# Side-chain preferences of a minibinder along a thioesterase sheet edge

The binder covers an exposed β-strand of the target, a thioesterase, together with the neighbouring sheet face, a flanking helix and nearby loops. It is a 93-residue minibinder. All structures and binding outcomes described here come from computational prediction and scoring of the complex, not from measurement.

Target sequence: MSSDMYRHVFEMVLPIRWADMDAFQHVNNVVYFRYMEQVRVSWFETLRLPVPDESGCGPVIVSAHMDFLRQLRYPGDVRGTMRIGKPGRSSLDSRFELTRTDAPNELVAQGGAKIVWVDYDAGKSVPLPKALLAALE

Starting binder sequence: HEEDKVVDFSLLDFLDPELREIMKEFFRRAYRAMRRHGRSDEEMREIARLVIRILRRRFGGATEEDKGVDPNMLFPIDLGNTMIYLGFIRIVR

Structure prediction before any mutation:
Amino acid sequence: MSSDMYRHVFEMVLPIRWADMDAFQHVNNVVYFRYMEQVRVSWFETLRLPVPDESGCGPVIVSAHMDFLRQLRYPGDVRGTMRIGKPGRSSLDSRFELTRTDAPNELVAQGGAKIVWVDYDAGKSVPLPKALLAALE
Amino acid sequence: HEEDKVVDFSLLDFLDPELREIMKEFFRRAYRAMRRHGRSDEEMREIARLVIRILRRRFGGATEEDKGVDPNMLFPIDLGNTMIYLGFIRIVR
Repeated sequence: MSSDMYRHVFEMVLPIRWADMDAFQHVNNVVYFRYMEQVRVSWFETLRLPVPDESGCGPVIVSAHMDFLRQLRYPGDVRGTMRIGKPGRSSLDSRFELTRTDAPNELVAQGGAKIVWVDYDAGKSVPLPKALLAALE
Repeated sequence: HEEDKVVDFSLLDFLDPELREIMKEFFRRAYRAMRRHGRSDEEMREIARLVIRILRRRFGGATEEDKGVDPNMLFPIDLGNTMIYLGFIRIVR
């Protein structure tokens, strides 16, 4: 899949926390997913998406993945970058890249998540919100 | 599809058609990734059973047996340099 099919939608800087490291003095791999989650949630906040909306609809994550390419250690900061592919009726393919801010050309991790909008009570897929689609135009 | 011989996708019939197709696609992708990393078909069968139970707790059709799973988790598949999560979790903050 060409990177030209994915649009950059958001990025942010996050501190590497001392407590994120495990006994081997590297950031635990599960924390990389927390960085991805924070970037995603922060992007949705910029779109002012109510979760749930008035109809009880909202996003769910149906899958996520991460390739761990370089270890991270405290101290320092990371930049998480989110890109979005062509939206489906109810779904988004998101891609995530993580770098240290002091080494921006060295990819630390890459991954993504599949996001689907659903009616939480009915358990059925619903169309993506208009505000989200407008942000991807 | 070789993946269809390992995962019984009729067990997803409780999902709406679009969600069902999305989940089938991710089970197939997970299976291919597991195969590339030398994991057994039986391991994929077990993972599929657990993820389907999570989905049942979430979207109806749950049985007494399904009460033992956490409906608010993504199931981890640790492949070393790659991690994959499958399941269903609300983005609620």

Binder residues 81 to 91 run along target residues P59 to F68, pairing through backbone hydrogen bonds. The binder's third helix lies across target V62, K114 and V116. Each variant is compared with the parent sequence, the best design up to that point, and all replacements are in the binder.

## The strand pairing and its flanks

The first variant changes I to L at position 91, where the isoleucine touches target P59 and I61 and forms a backbone hydrogen bond with P59. It ranks about level with the parent. Leucine keeps both contacts and adds target R40 and F44, but the hydrogen bond goes, as does the contact of binder L74 with target I61. Gains and losses may cancel.

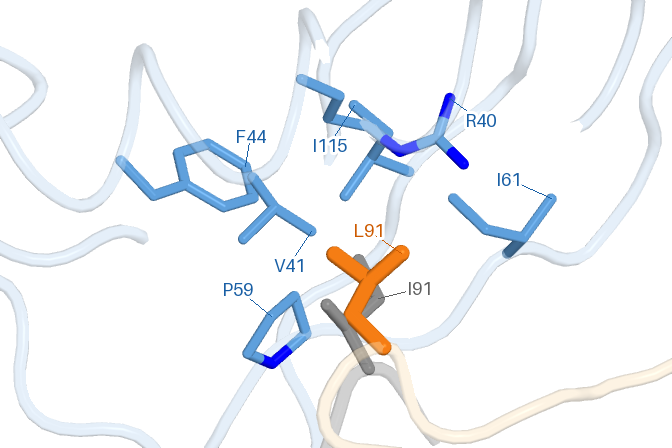
I to L at position 91 near target R40, F44, P59 and I61, with the old side chain gray, the new one orange and target residues blue. Throughout, dashed lines are the polar contacts of just the one model drawn; the text counts only contacts that most of the models share.

The next variant combines F to N at position 59 with N to I at position 81. Binder F59 rests against target G123, while N81 pairs with the backbone of target F68. The variant scores far below the parent. No reliable binding arrangement emerges, so the new contacts are unknown and neither replacement can be blamed alone.

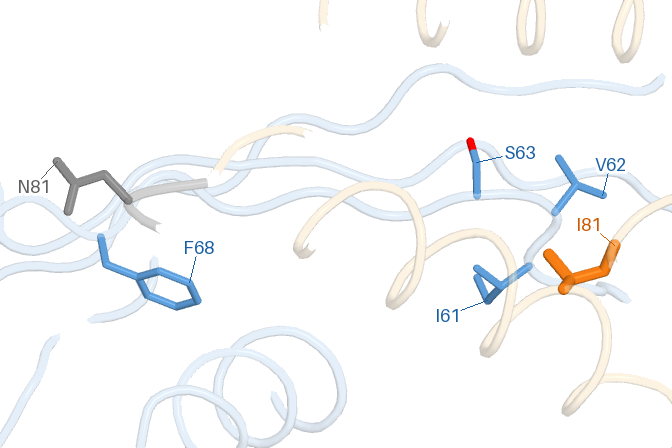
N to I at position 81, laid onto the parent's pose, with target I61, V62, S63 and F68.

N to F at position 81 alters only the loop residue paired with target F68. This replacement is predicted to diminish binding. The backbone bond survives, but binder L19, F26 and L74 lose contact with target V116, K114 and I61, respectively. Asparagine may support a loop shape that hydrophobic residues adopt less readily.

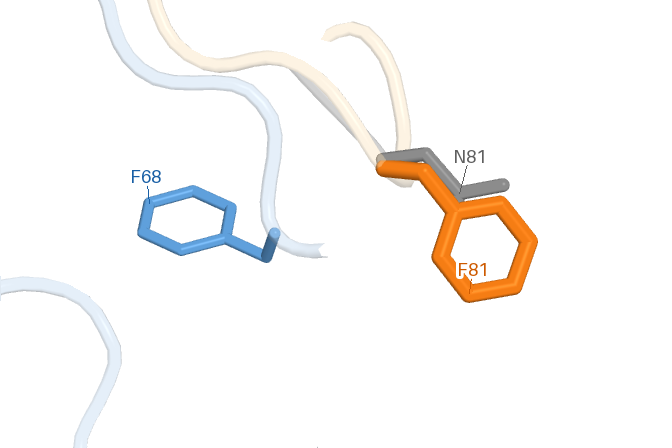
N to F at position 81 beside target F68.

R to Y at position 90 replaces a loop residue lying against target Y120. Predicted binding is essentially unchanged. Tyrosine also meets Y120, although binder I91 loses its backbone bond to target P59. The contact with Y120 apparently needs no positive charge.

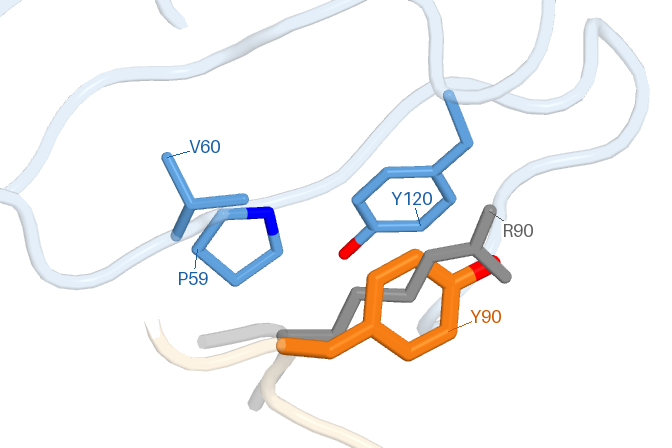
R to Y at position 90 with target P59, V60 and Y120.

I to Y at position 91 puts an aromatic ring where isoleucine meets target P59 and I61. The variant scores alongside the parent. Tyrosine retains these contacts, and hydrogen bonds to target R40 and Y120 take the place of the backbone bond to P59. The site seems to accommodate several large side chains.

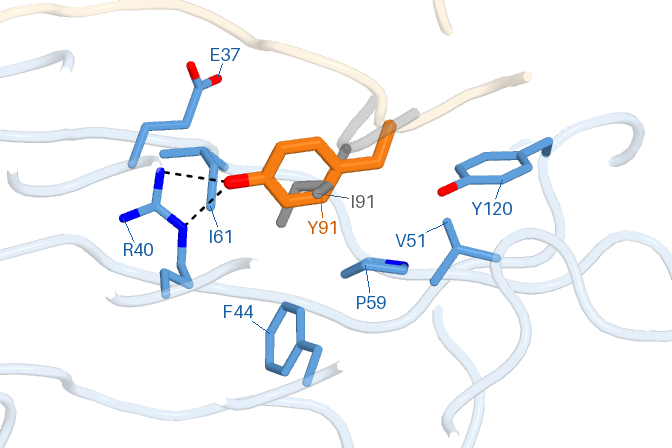
I to Y at position 91 among target R40, P59, I61 and Y120.

E to I at position 18 changes a helix residue that forms a salt bridge with target R89 and hydrogen bonds with S90 and S125. The modelled interaction gets weaker. Isoleucine merely touches S125, and binder L74 leaves target I61. The likely cause is that a hydrocarbon side chain cannot satisfy this charged, polar patch.

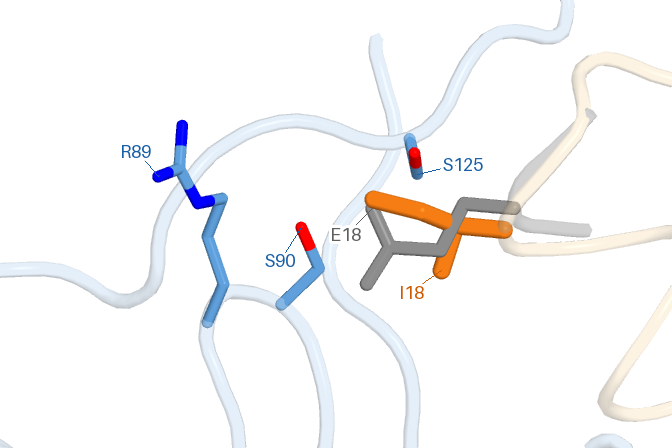
E to I at position 18 with target R89, S90 and S125.

L to R at position 86 comes together with F to I at position 88. The leucine only grazes target V62 and S63, whereas the phenylalanine sits against V60, V62 and V118. The ranking hardly moves. The binder shifts, neither new residue holds a steady contact, and binder F26, L74 and R90 part from target K114, I61 and Y120, respectively. The contacts do not explain why this costs so little.

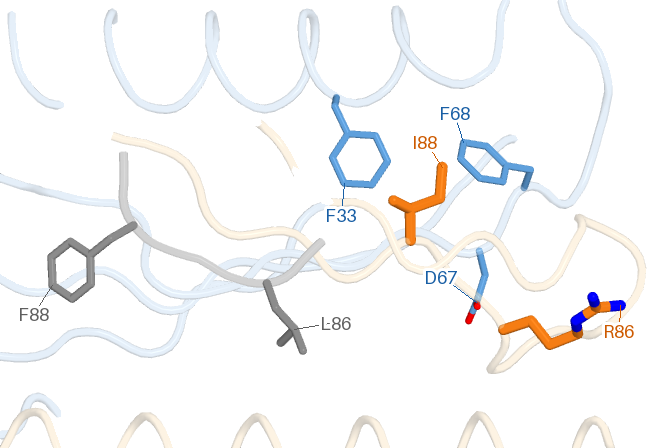
L to R at position 86 and F to I at position 88, with the old binder laid onto the new pose and target F33, D67 and F68 drawn.

Another pair, M to R at position 23 and L to I at position 74, replaces residues touching target V62 and I61, respectively. The variant is a poorer predicted binder. Arginine still meets V62 and hydrogen-bonds to its backbone, while isoleucine has no stable partner and binder R29 comes close to target R95. Charge beside a valine and repulsion between arginines are plausible penalties, but the two replacements are not separated here.

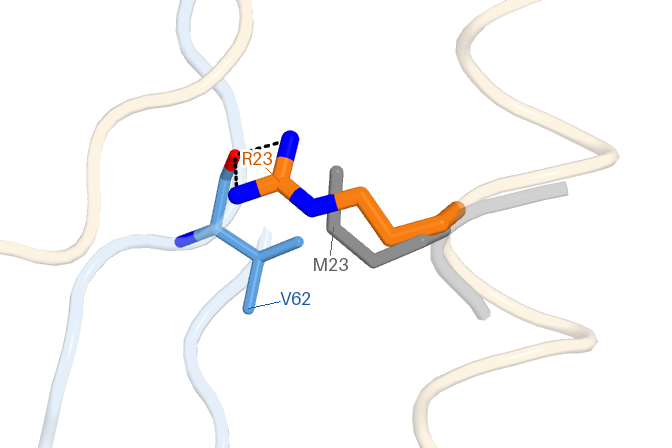
M to R at position 23 beside target V62.

L to N at position 86 changes the strand residue that brushes target V62 and S63. It scores much like the parent. Asparagine makes only marginal contact with V62, which suggests that this side chain contributes little. Elsewhere, binder E18 gains a bond to the target S90 backbone and binder I22 reaches target V62, while the losses include the backbone bond between binder G87 and target V62. The starting design remains the parent.

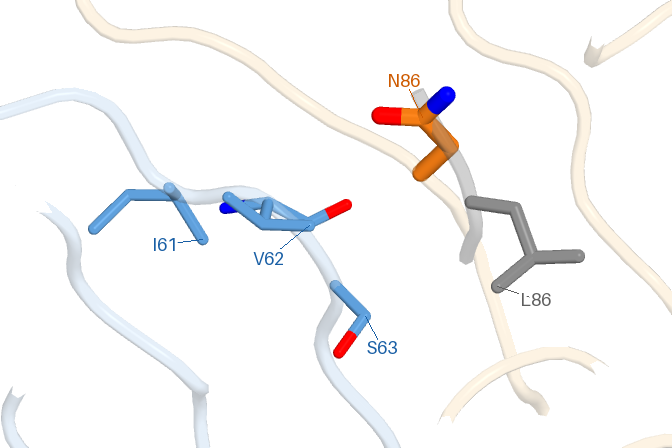
L to N at position 86 with target I61, V62 and S63.

## The C-terminal loop and adjoining strand

I to Q at position 89 replaces a residue that meets target I61 through both a backbone hydrogen bond and nonpolar contact. The variant scores far above the parent and becomes the new parent sequence. Glutamine keeps only the backbone bond, while binder L74 gains contact with target V62 and binder M83 loses target F33. These changes do not account for so large an effect. One possibility is that a polar side chain without branching near the backbone suits this loop better.

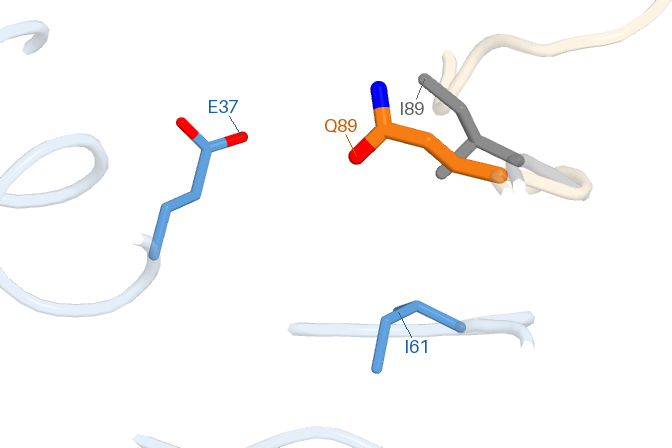
I to Q at position 89 with target E37 and I61.

R to H at position 93 alters the binder's terminal residue, which in this parent touches target E45. The modelled interaction is about as strong as before. Histidine meets target V51 instead, and binder M83 regains target F33. A chain end can probably exchange partners at little cost.

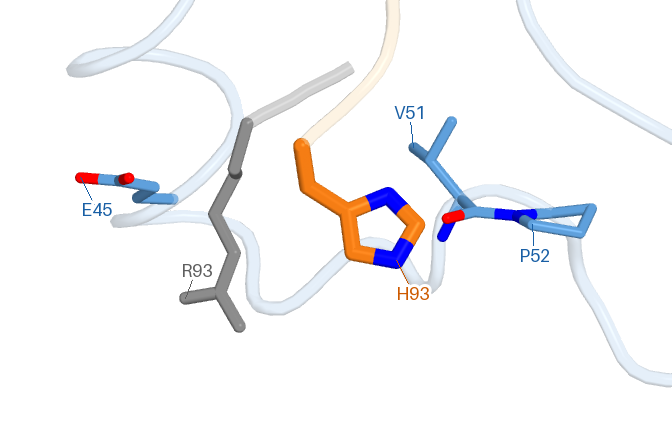
R to H at position 93 with target E45, V51 and P52.

Y to W at position 85 enlarges a strand residue that contacts target F33 and A64 and makes backbone hydrogen bonds with S63 and A64. It ranks about the same as the parent. Tryptophan preserves all of this and also reaches target H65 and M66, so extra ring surface appears to bring no net benefit.

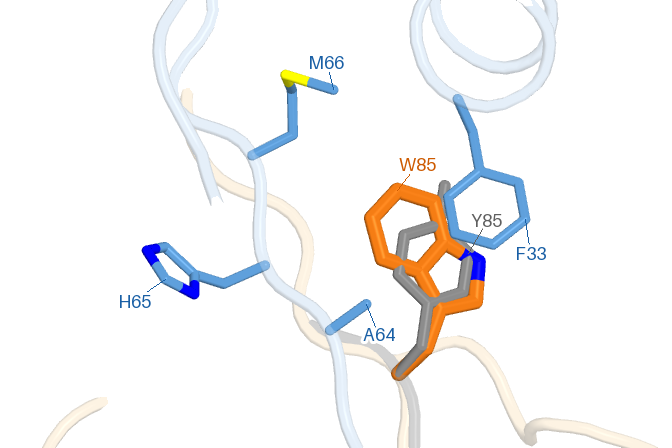
Y to W at position 85 with target F33, A64, H65 and M66.

R to K at position 90 exchanges one basic residue for another beside target Y120. Predicted binding holds steady. Lysine makes the same contact, consistent with a site that accepts either a long aliphatic stem or a ring.

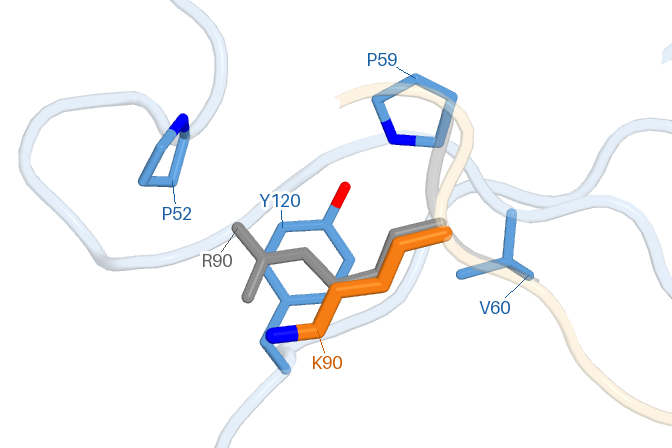
R to K at position 90 with target P52, P59, V60 and Y120.

## The sheet face and edge strand

D to M at position 16 replaces a loop residue that touches target K124 and hydrogen-bonds to both the backbone and side chain of target S125. The variant ranks far worse. Methionine finds no lasting contact with the target. The short carboxylate probably anchors the start of the third helix through bonds that methionine cannot supply.

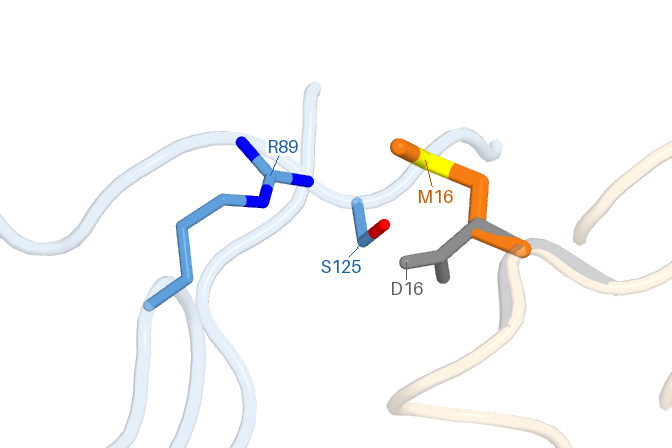
D to M at position 16, with the old binder laid onto the new pose and target R89 and S125 drawn.

F to I at position 26 is combined with Y to L at position 85. The phenylalanine lies against target S63 and K114, and the tyrosine against F33 and A64. The pair is predicted to boost binding, and both replacements join Q89 in the parent sequence. Isoleucine adds target V62 to the old contacts, while leucine keeps F33 and the A64 backbone pairing but drops the bond to S63. Binder E18 engages target R89 and S90 more fully and binder F59 reaches target V118, although contacts with target K124 and V60 are lost elsewhere. Smaller aliphatic side chains may let the binder settle better, but neither replacement can be credited alone.

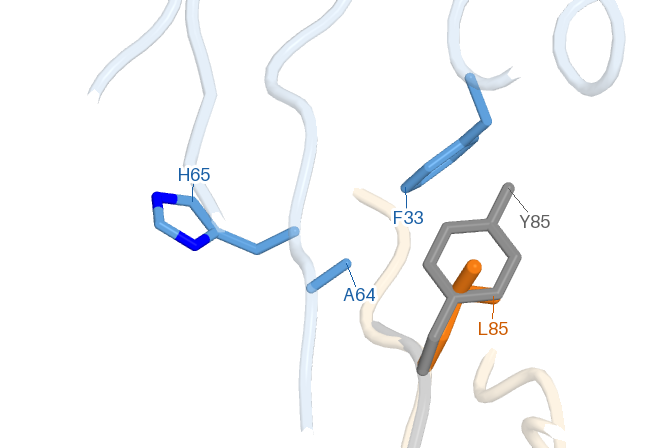
Y to L at position 85 with target F33, A64 and H65.

F to A at position 88 removes a ring that, in this parent, contacts only target V60. The modelled interaction gets stronger, and the replacement is carried forward. Alanine just skims target V60 and I61, but binder R90 gains a hydrogen bond to the target Y120 backbone and binder I91 reaches target V51. Since isoleucine here brings no gain in the earlier paired variant, a very small side chain may be what lets the loop seat itself.

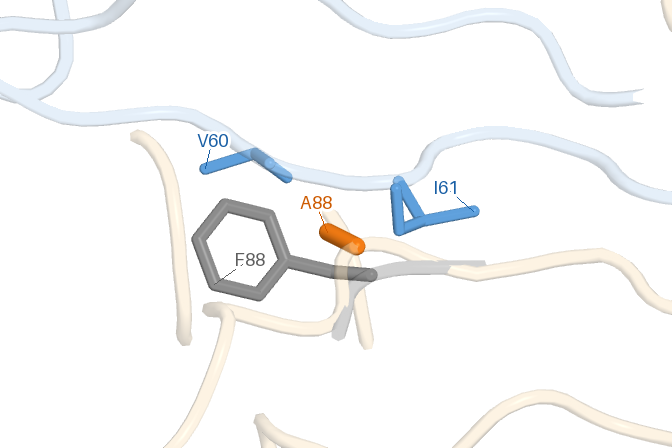
F to A at position 88 with target V60 and I61.

L to V at position 74 shortens a side chain in the binder's first strand that touches target I61. The variant is a comparable predicted binder and is not retained. Valine has no consistent target contact, binder L85 loses its packing against target A64, and binder G87 loses its backbone bond to target V62. The contact at position 74 seems dispensable, as it also disappears in other neutral variants.

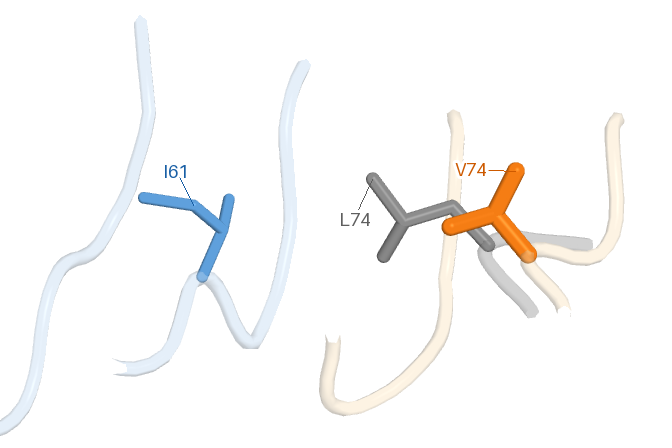
L to V at position 74 beside target I61.

M to L at position 23 changes the helix residue resting on target V62. It scores on a par with the parent, which stays in place. Leucine makes the same contact, suggesting that either hydrophobic side chain can cover the valine.

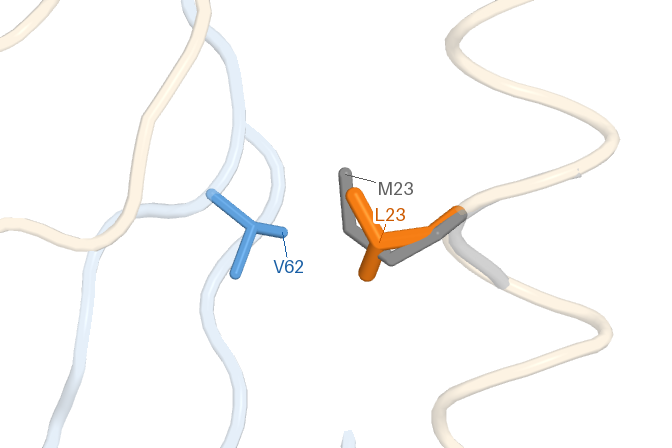
M to L at position 23 beside target V62.

## The interface as a whole

The best design carries F to I at position 26, Y to L at position 85, F to A at position 88 and I to Q at position 89. It ranks far better than the starting design, and its interface is predicted with confidence.

Final binder sequence: HEEDKVVDFSLLDFLDPELREIMKEIFRRAYRAMRRHGRSDEEMREIARLVIRILRRRFGGATEEDKGVDPNMLFPIDLGNTMILLGAQRIVR

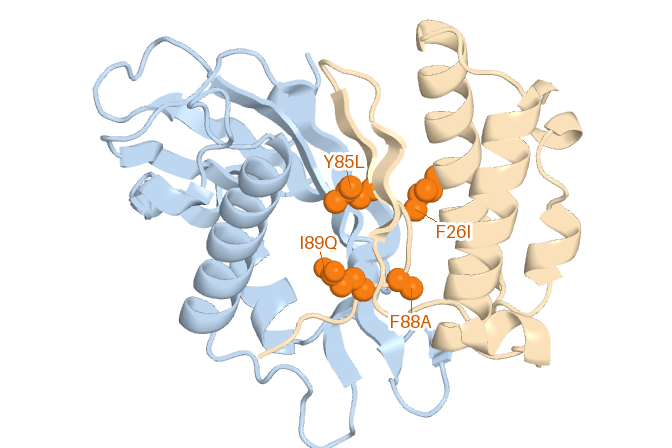
The whole final complex, with the target pale blue, the binder pale orange and side chains that differ from the start as orange spheres.

The predictions favor a binder that extends the target's sheet, with binder positions 81, 83, 85, 87 and 89 bonding to the backbones of target F68, M66, A64, V62 and I61. They also favor an acidic anchor, with binder D16 bonded to target S125 and binder E18 to target R89 and S90. Medium-sized hydrophobic side chains at binder positions 19, 22, 23 and 26 cover the sheet around target V62, K114 and V116, while those at binder positions 83 and 85 cover target F33.

Added bulk is not rewarded in itself. The models prefer glutamine at position 89, alanine at 88, and isoleucine at 26 together with leucine at 85, and they tolerate the replacements tried at 86, 90, 91 and 93. They disfavor hydrophobic replacements at positions 16, 18 and 81. With less certainty, because the evidence comes from paired replacements, they also argue against a positive charge at position 23 and against losing the phenylalanine at 59.